# Designing a minibinder for the exodeoxyribonuclease 7 small subunit

The surface this binder covers is a long, mostly hydrophobic face formed by the target's helices and bordered by charged side chains. The target is the exodeoxyribonuclease 7 small subunit from the Bacteroidota/Chlorobiota group, and the binder is a 75-residue protein with two helices.

Target sequence: MAKTKDEAPKSLEEQLKRLEEIATLLDRGDAPIDQQLQLFEEGMALAAGCRAFLEQAELKVQTLSGENSVIP

Starting binder: MSRSDDDRRALEALRIAIEDAILGFLRRAGRFLDGLLDKYGDPDPELAELLTRMARYAERMFRIVRRAEDRDRDR

All structures here are modeled, so every effect on binding is a prediction rather than a measurement.

## The middle of helix 1 and the helix beside it

The first mutant combines F25R and V65Y. The binder's Phe25 lies among the target's Leu19, Ile22, Ala23, Gly43 and Met44, while Val65, on binder helix 2, grazes target Arg51. In silico, the mutant underperforms the starting design by a wide margin. No reliable binding pose emerges. Burying a charge in a nonpolar pocket is a likely cause, although the two mutations are not separated.

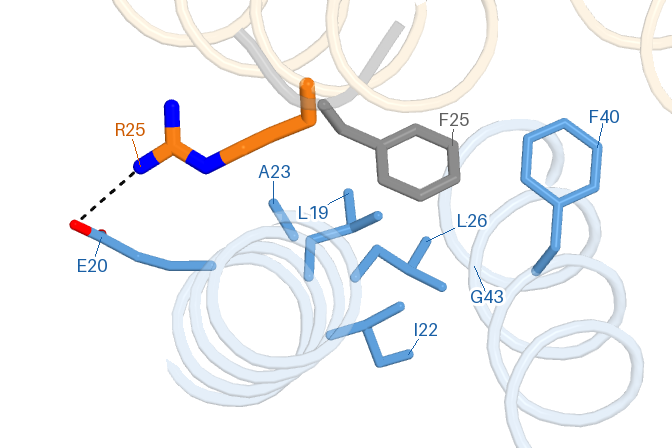
F25R, with the old side chain in gray, the new one in orange, and target residues including Leu19, Ile22, Ala23 and Gly43 in blue. Each close-up shows one of several predicted models, with close polar atoms joined by dashes; some don't hold up in repeat predictions, and the text doesn't count them.

Next, A29E replaces a binder alanine that rests against target Phe40. This mutant greatly underperforms the start, and its placement on the target becomes uncertain. Glutamate is probably too large and too polar for a snug site against an aromatic ring.

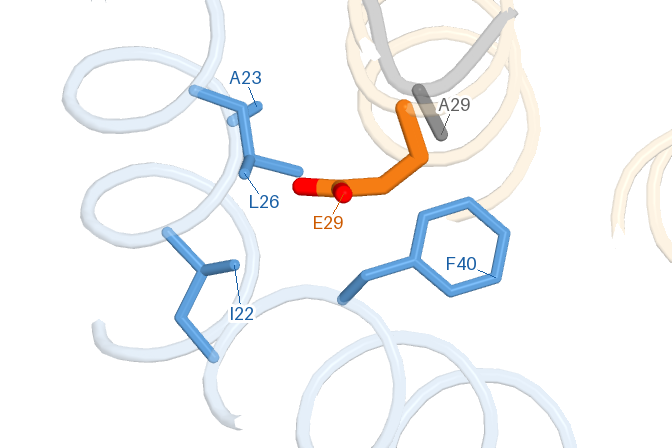
A29E, overlaid on the starting pose, near target Ile22, Ala23, Leu26 and Phe40.

R28E comes with L51F. Binder Arg28 lies against target Ala23 and Asp27, whereas Leu51 has no consistent contact with the target. The pair underperforms badly in silico, leaving no dependable model of the complex. Repulsion between the new glutamate and target Asp27 is plausible, but the phenylalanine could also disturb the binder's own packing.

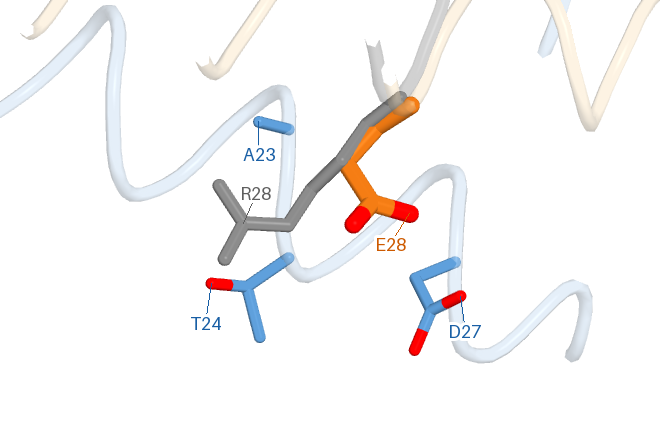
R28E beside target Ala23, Thr24 and Asp27.

On helix 2, M54H changes a methionine that touches target Phe40 and Glu41. It outperforms the start in silico and becomes the best design so far. Histidine stays against Phe40 and adds a hydrogen bond to Glu41, suggesting that a polar ring suits this boundary between nonpolar and charged surface.

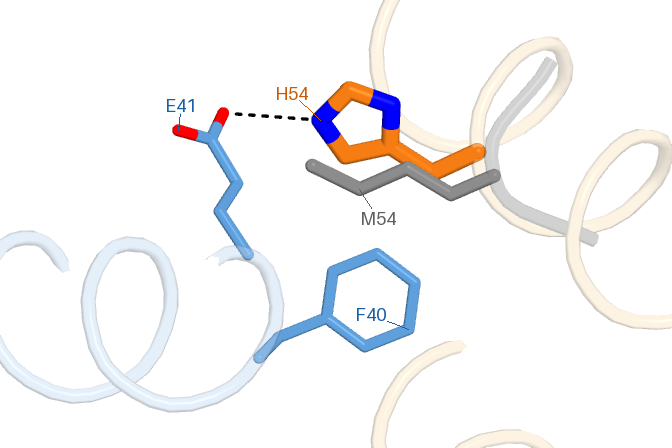
M54H with target Phe40 and Glu41.

With His54 in place, the next mutant adds L26V, R28D and I64L. Binder Leu26 contacts target Met44, Arg28 meets target Ala23 and Asp27, and Ile64 leans on target Arg51. The result severely underperforms the best design so far and cannot be placed with confidence. An acid near target Asp27 is again a suspect, though the other mutations may share the blame.

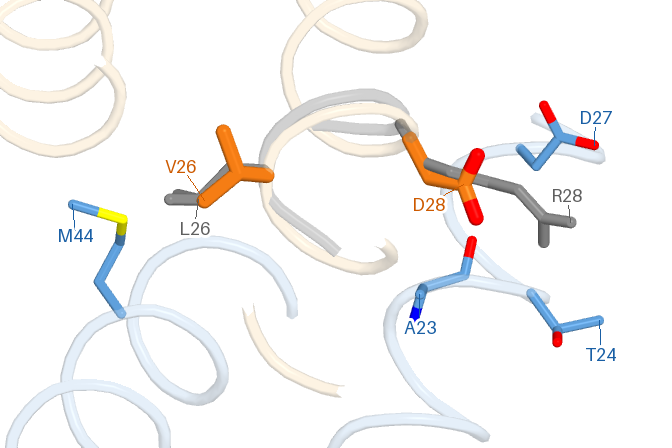
R28D and L26V with target Ala23, Thr24, Asp27 and Met44.

## Toward the two ends of helix 1

R15Q and F32W arrive together. Binder Arg15 touches target Leu54 and forms a salt bridge with Glu58, while binder Phe32 sits among the target's Leu26, Gln36, Leu37 and Phe40. This mutant outperforms in silico, and both mutations are carried forward. Gln15 gives up the salt bridge but stays on Leu54. Trp32 keeps the old ring's neighbors and hydrogen-bonds to Gln36, and elsewhere binder Arg28 gains a salt bridge with target Glu20. A larger ring with a hydrogen-bond donor may suit this pocket, but neither mutation is tested alone.

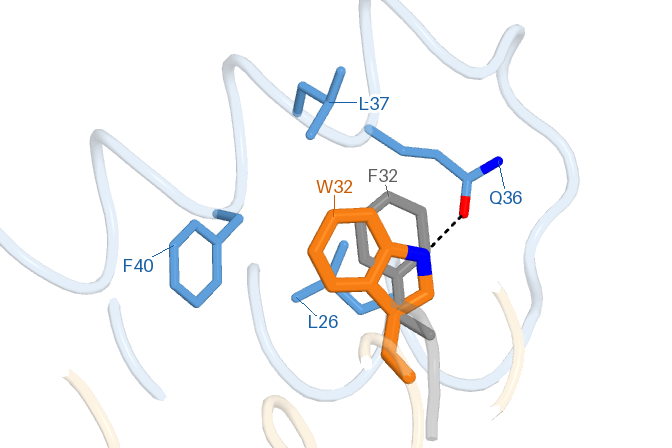
F32W among target Leu26, Gln36, Leu37 and Phe40.

L11N and E19L alter a binder leucine resting on target Val61 and a glutamate that only brushes target Leu54. The mutant underperforms the best design so far. Neither new side chain holds a steady contact, and the pose shifts, bringing binder Arg60 close to the like charge of target Arg51. Losing a hydrophobic anchor at position 11 may let the binder slide.

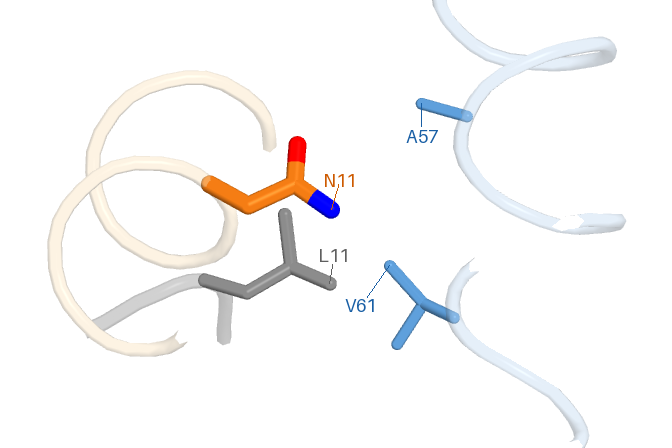
L11N near target Ala57 and Val61.

## Along the target helix bearing Arg51

I22V is paired with I64M. The binder's Ile22 contacts target Ala47 and Cys50, and its Ile64 now just reaches target Arg51. Performance in silico is essentially unchanged, and neither mutation is kept. Val22 retains Ala47, Met64 remains marginal, and binder Ile18 picks up Cys50, perhaps compensating for the shorter valine.

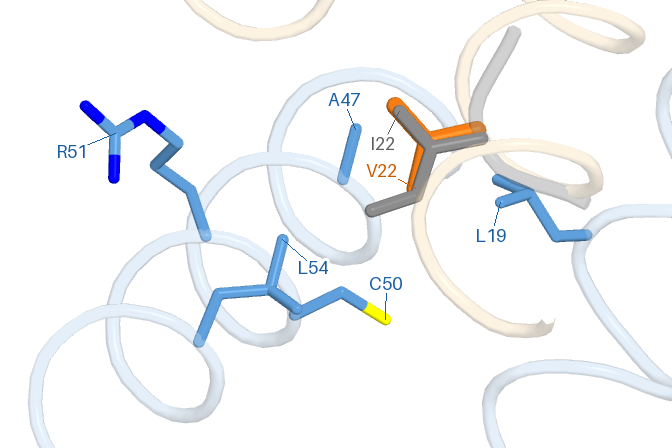
I22V with target Leu19, Ala47, Cys50, Arg51 and Leu54.

V65F enlarges a binder valine that by now rests against target Arg51. The mutant underperforms in silico. Phenylalanine meets the same arginine and finds no new partner, so the contacts do not explain the decline.

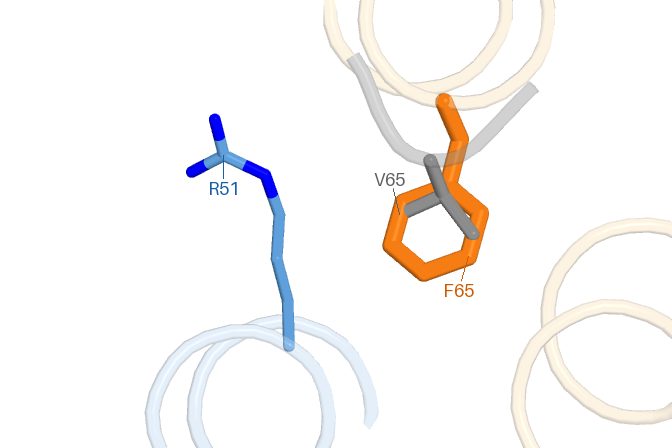
V65F beside target Arg51.

R71E reverses the charge of a binder residue with no lasting target contact. The mutant runs about level with the best design so far and is set aside. Glutamate also stays unengaged, which probably explains the indifference.

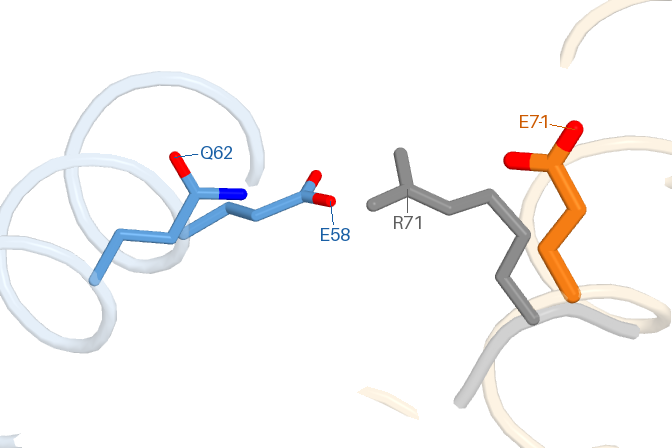
R71E with target Glu58 and Gln62.

The next mutant carries I22L, H54Y and R75Q. Binder Ile22 touches target Ala47 and Cys50, His54 lies on target Phe40, and the terminal Arg75 has no regular partner. Together, the mutations underperform by a large margin. Leu22 keeps only Ala47, Tyr54 leaves Phe40 to skim target Met44, and binder Ala58 and Met61 lose contacts too. Tyrosine may be too bulky to let helix 2 lie flat, although its effect is not isolated.

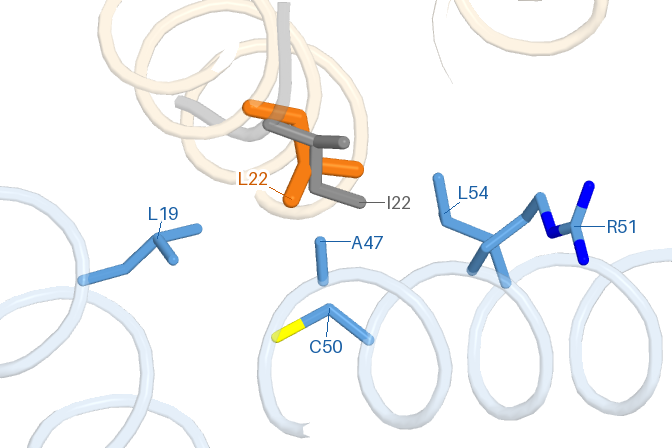
I22L with target Leu19, Ala47, Cys50, Arg51 and Leu54.

## The acidic edge and the Leu54 patch

A21R is now combined with V65F. Binder Ala21 lightly touches target Leu16 and Leu19, and Val65 sits against target Arg51. In silico the combination outperforms the best design so far and replaces it. Arg21 lies along Leu16 and forms salt bridges with target Glu13 and Glu20, while Phe65 reaches target Leu54 as well as Arg51. Since V65F alone underperforms on the same background, the gain points to Arg21, probably through charge complementarity, possibly in cooperation with Phe65.

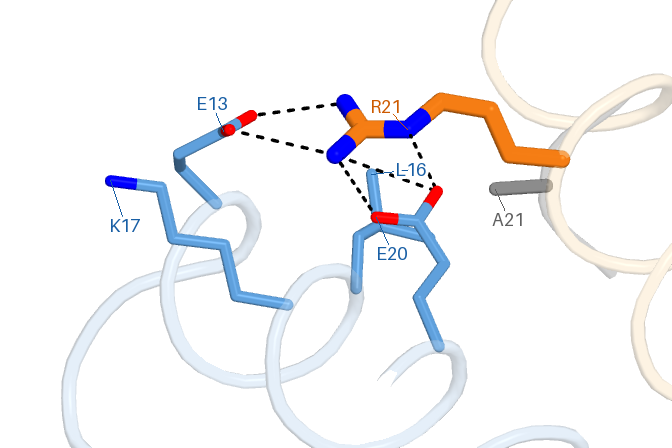
A21R near target Glu13, Leu16, Lys17 and Glu20.

F25Q and R28N follow. Binder Phe25 occupies the pocket of target Leu19, Ile22, Ala23 and Gly43. Binder Arg28 touches target Ala23, hydrogen-bonds to Thr24 and pairs with Asp27. This mutant underperforms heavily, and no trustworthy pose is found. A polar group in the nonpolar pocket is a likely cause, though the short asparagine may contribute.

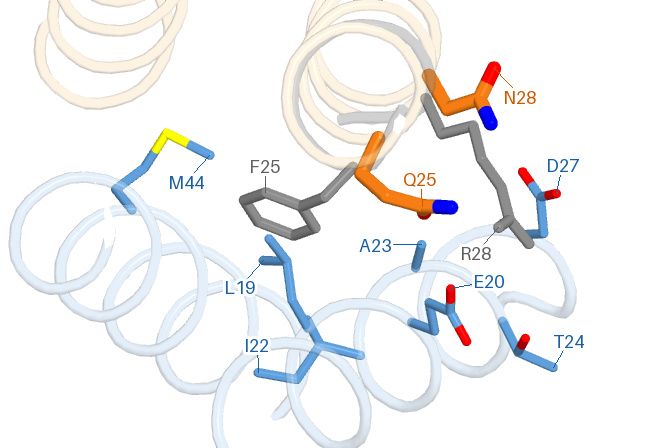
F25Q and R28N with target residues including Leu19, Ile22, Ala23, Thr24 and Asp27.

R28L alone replaces that same arginine, with its links to target Ala23, Thr24 and Asp27. It roughly matches the best design so far in silico, and Arg28 stays. Leucine lies against the target's Ala23, Leu26 and Asp27, so nonpolar packing can apparently stand in for the polar bonds. Losing arginine is therefore unlikely to explain, by itself, the earlier declines involving this position.

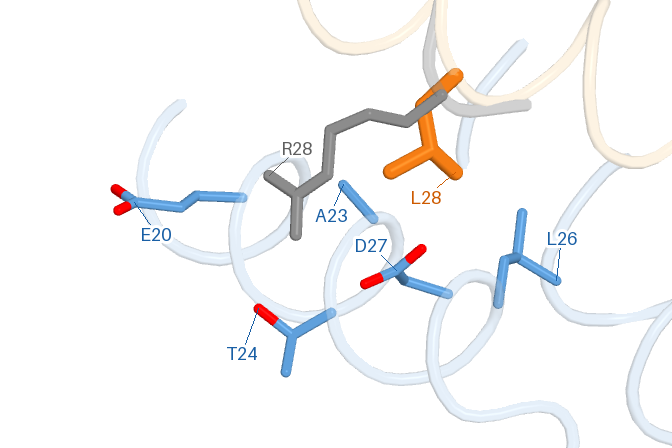
R28L with target Glu20, Ala23, Thr24, Leu26 and Asp27.

G35R, Y57D and A68L are made together. Binder Gly35 and Ala68 have no stable target contacts, while Tyr57 rests on target Met44. The mutant outperforms in silico, and all three mutations are retained. Arg35 hydrogen-bonds to the backbone of target Leu26 and Asp27, whereas Asp57 only grazes Met44 and Leu68 just reaches target Leu54. Binder Arg8 and Leu14 also gain contacts with target Leu64 and Phe53, respectively. The backbone bonds are an attractive explanation, but the credit belongs to the set.

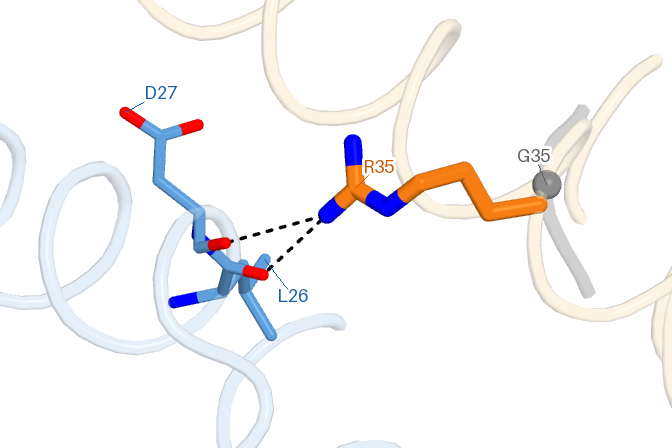
G35R beside target Leu26 and Asp27.

E19Y and D70G change a binder glutamate lying on target Leu54 and an aspartate without a steady target partner. Against the best design so far, this mutant underperforms. Tyr19 still meets Leu54, but binder Arg8, Leu11 and Glu12 lose their respective contacts with target Leu64, Lys60 and Val61. The bulky ring may displace the start of helix 1, or glycine may destabilize helix 2.

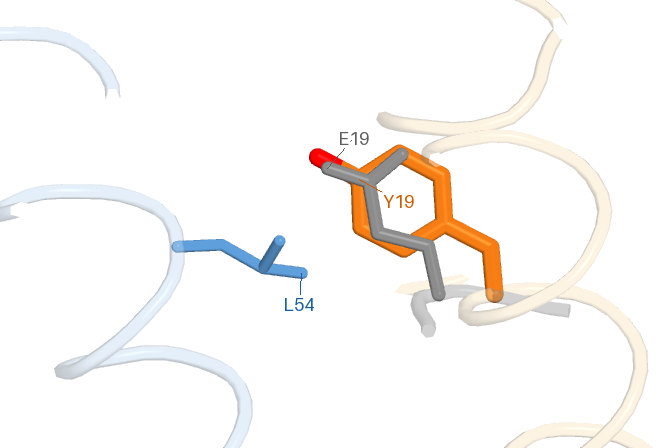
E19Y next to target Leu54.

## The whole interface

The overall best design carries R15Q, A21R, F32W, G35R, M54H, Y57D, V65F and A68L. It far outperforms the start in silico, and its interface is predicted with confidence.

Final binder: MSRSDDDRRALEALQIAIEDRILGFLRRAGRWLDRLLDKYGDPDPELAELLTRHARDAERMFRIFRRLEDRDRDR

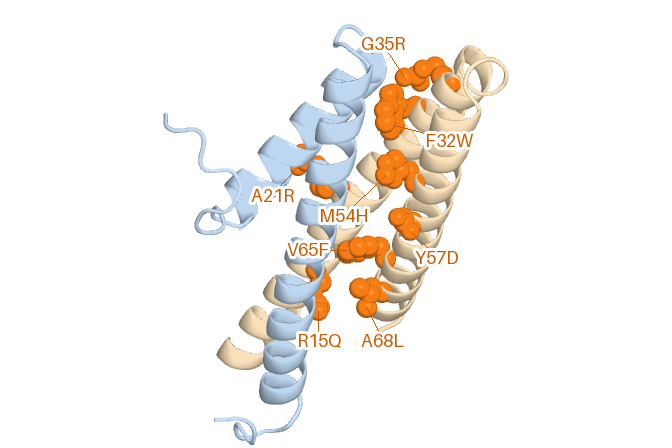
The final complex, with the target in pale blue, the binder in pale orange, and side chains that differ from the start as orange spheres.

The predictions favor a hydrophobic stripe along binder helix 1: Leu11 on target Val61, Ile18 among target Leu12, Leu16, Phe53 and Leu54, and Phe25 in the pocket by target Leu19. Around target Phe40, they favor a small Ala29, an aromatic Trp32 and, from helix 2, a compact His54. Binder Met61 and Phe65 extend the packing from target Met44 to Leu54.

Along the target's acidic edge, the favored designs carry arginines at binder positions 21, 28 and 35, although leucine is tolerated at 28. Individual polar bonds deserve caution, since neither the Arg21 salt bridges nor the His54 hydrogen bond persists in the final model.

The predictions most clearly disfavor glutamate at binder position 29. On the weaker evidence of combined mutations, they also argue against polar residues at 11 and 25, acids at 28, and tyrosine at 54.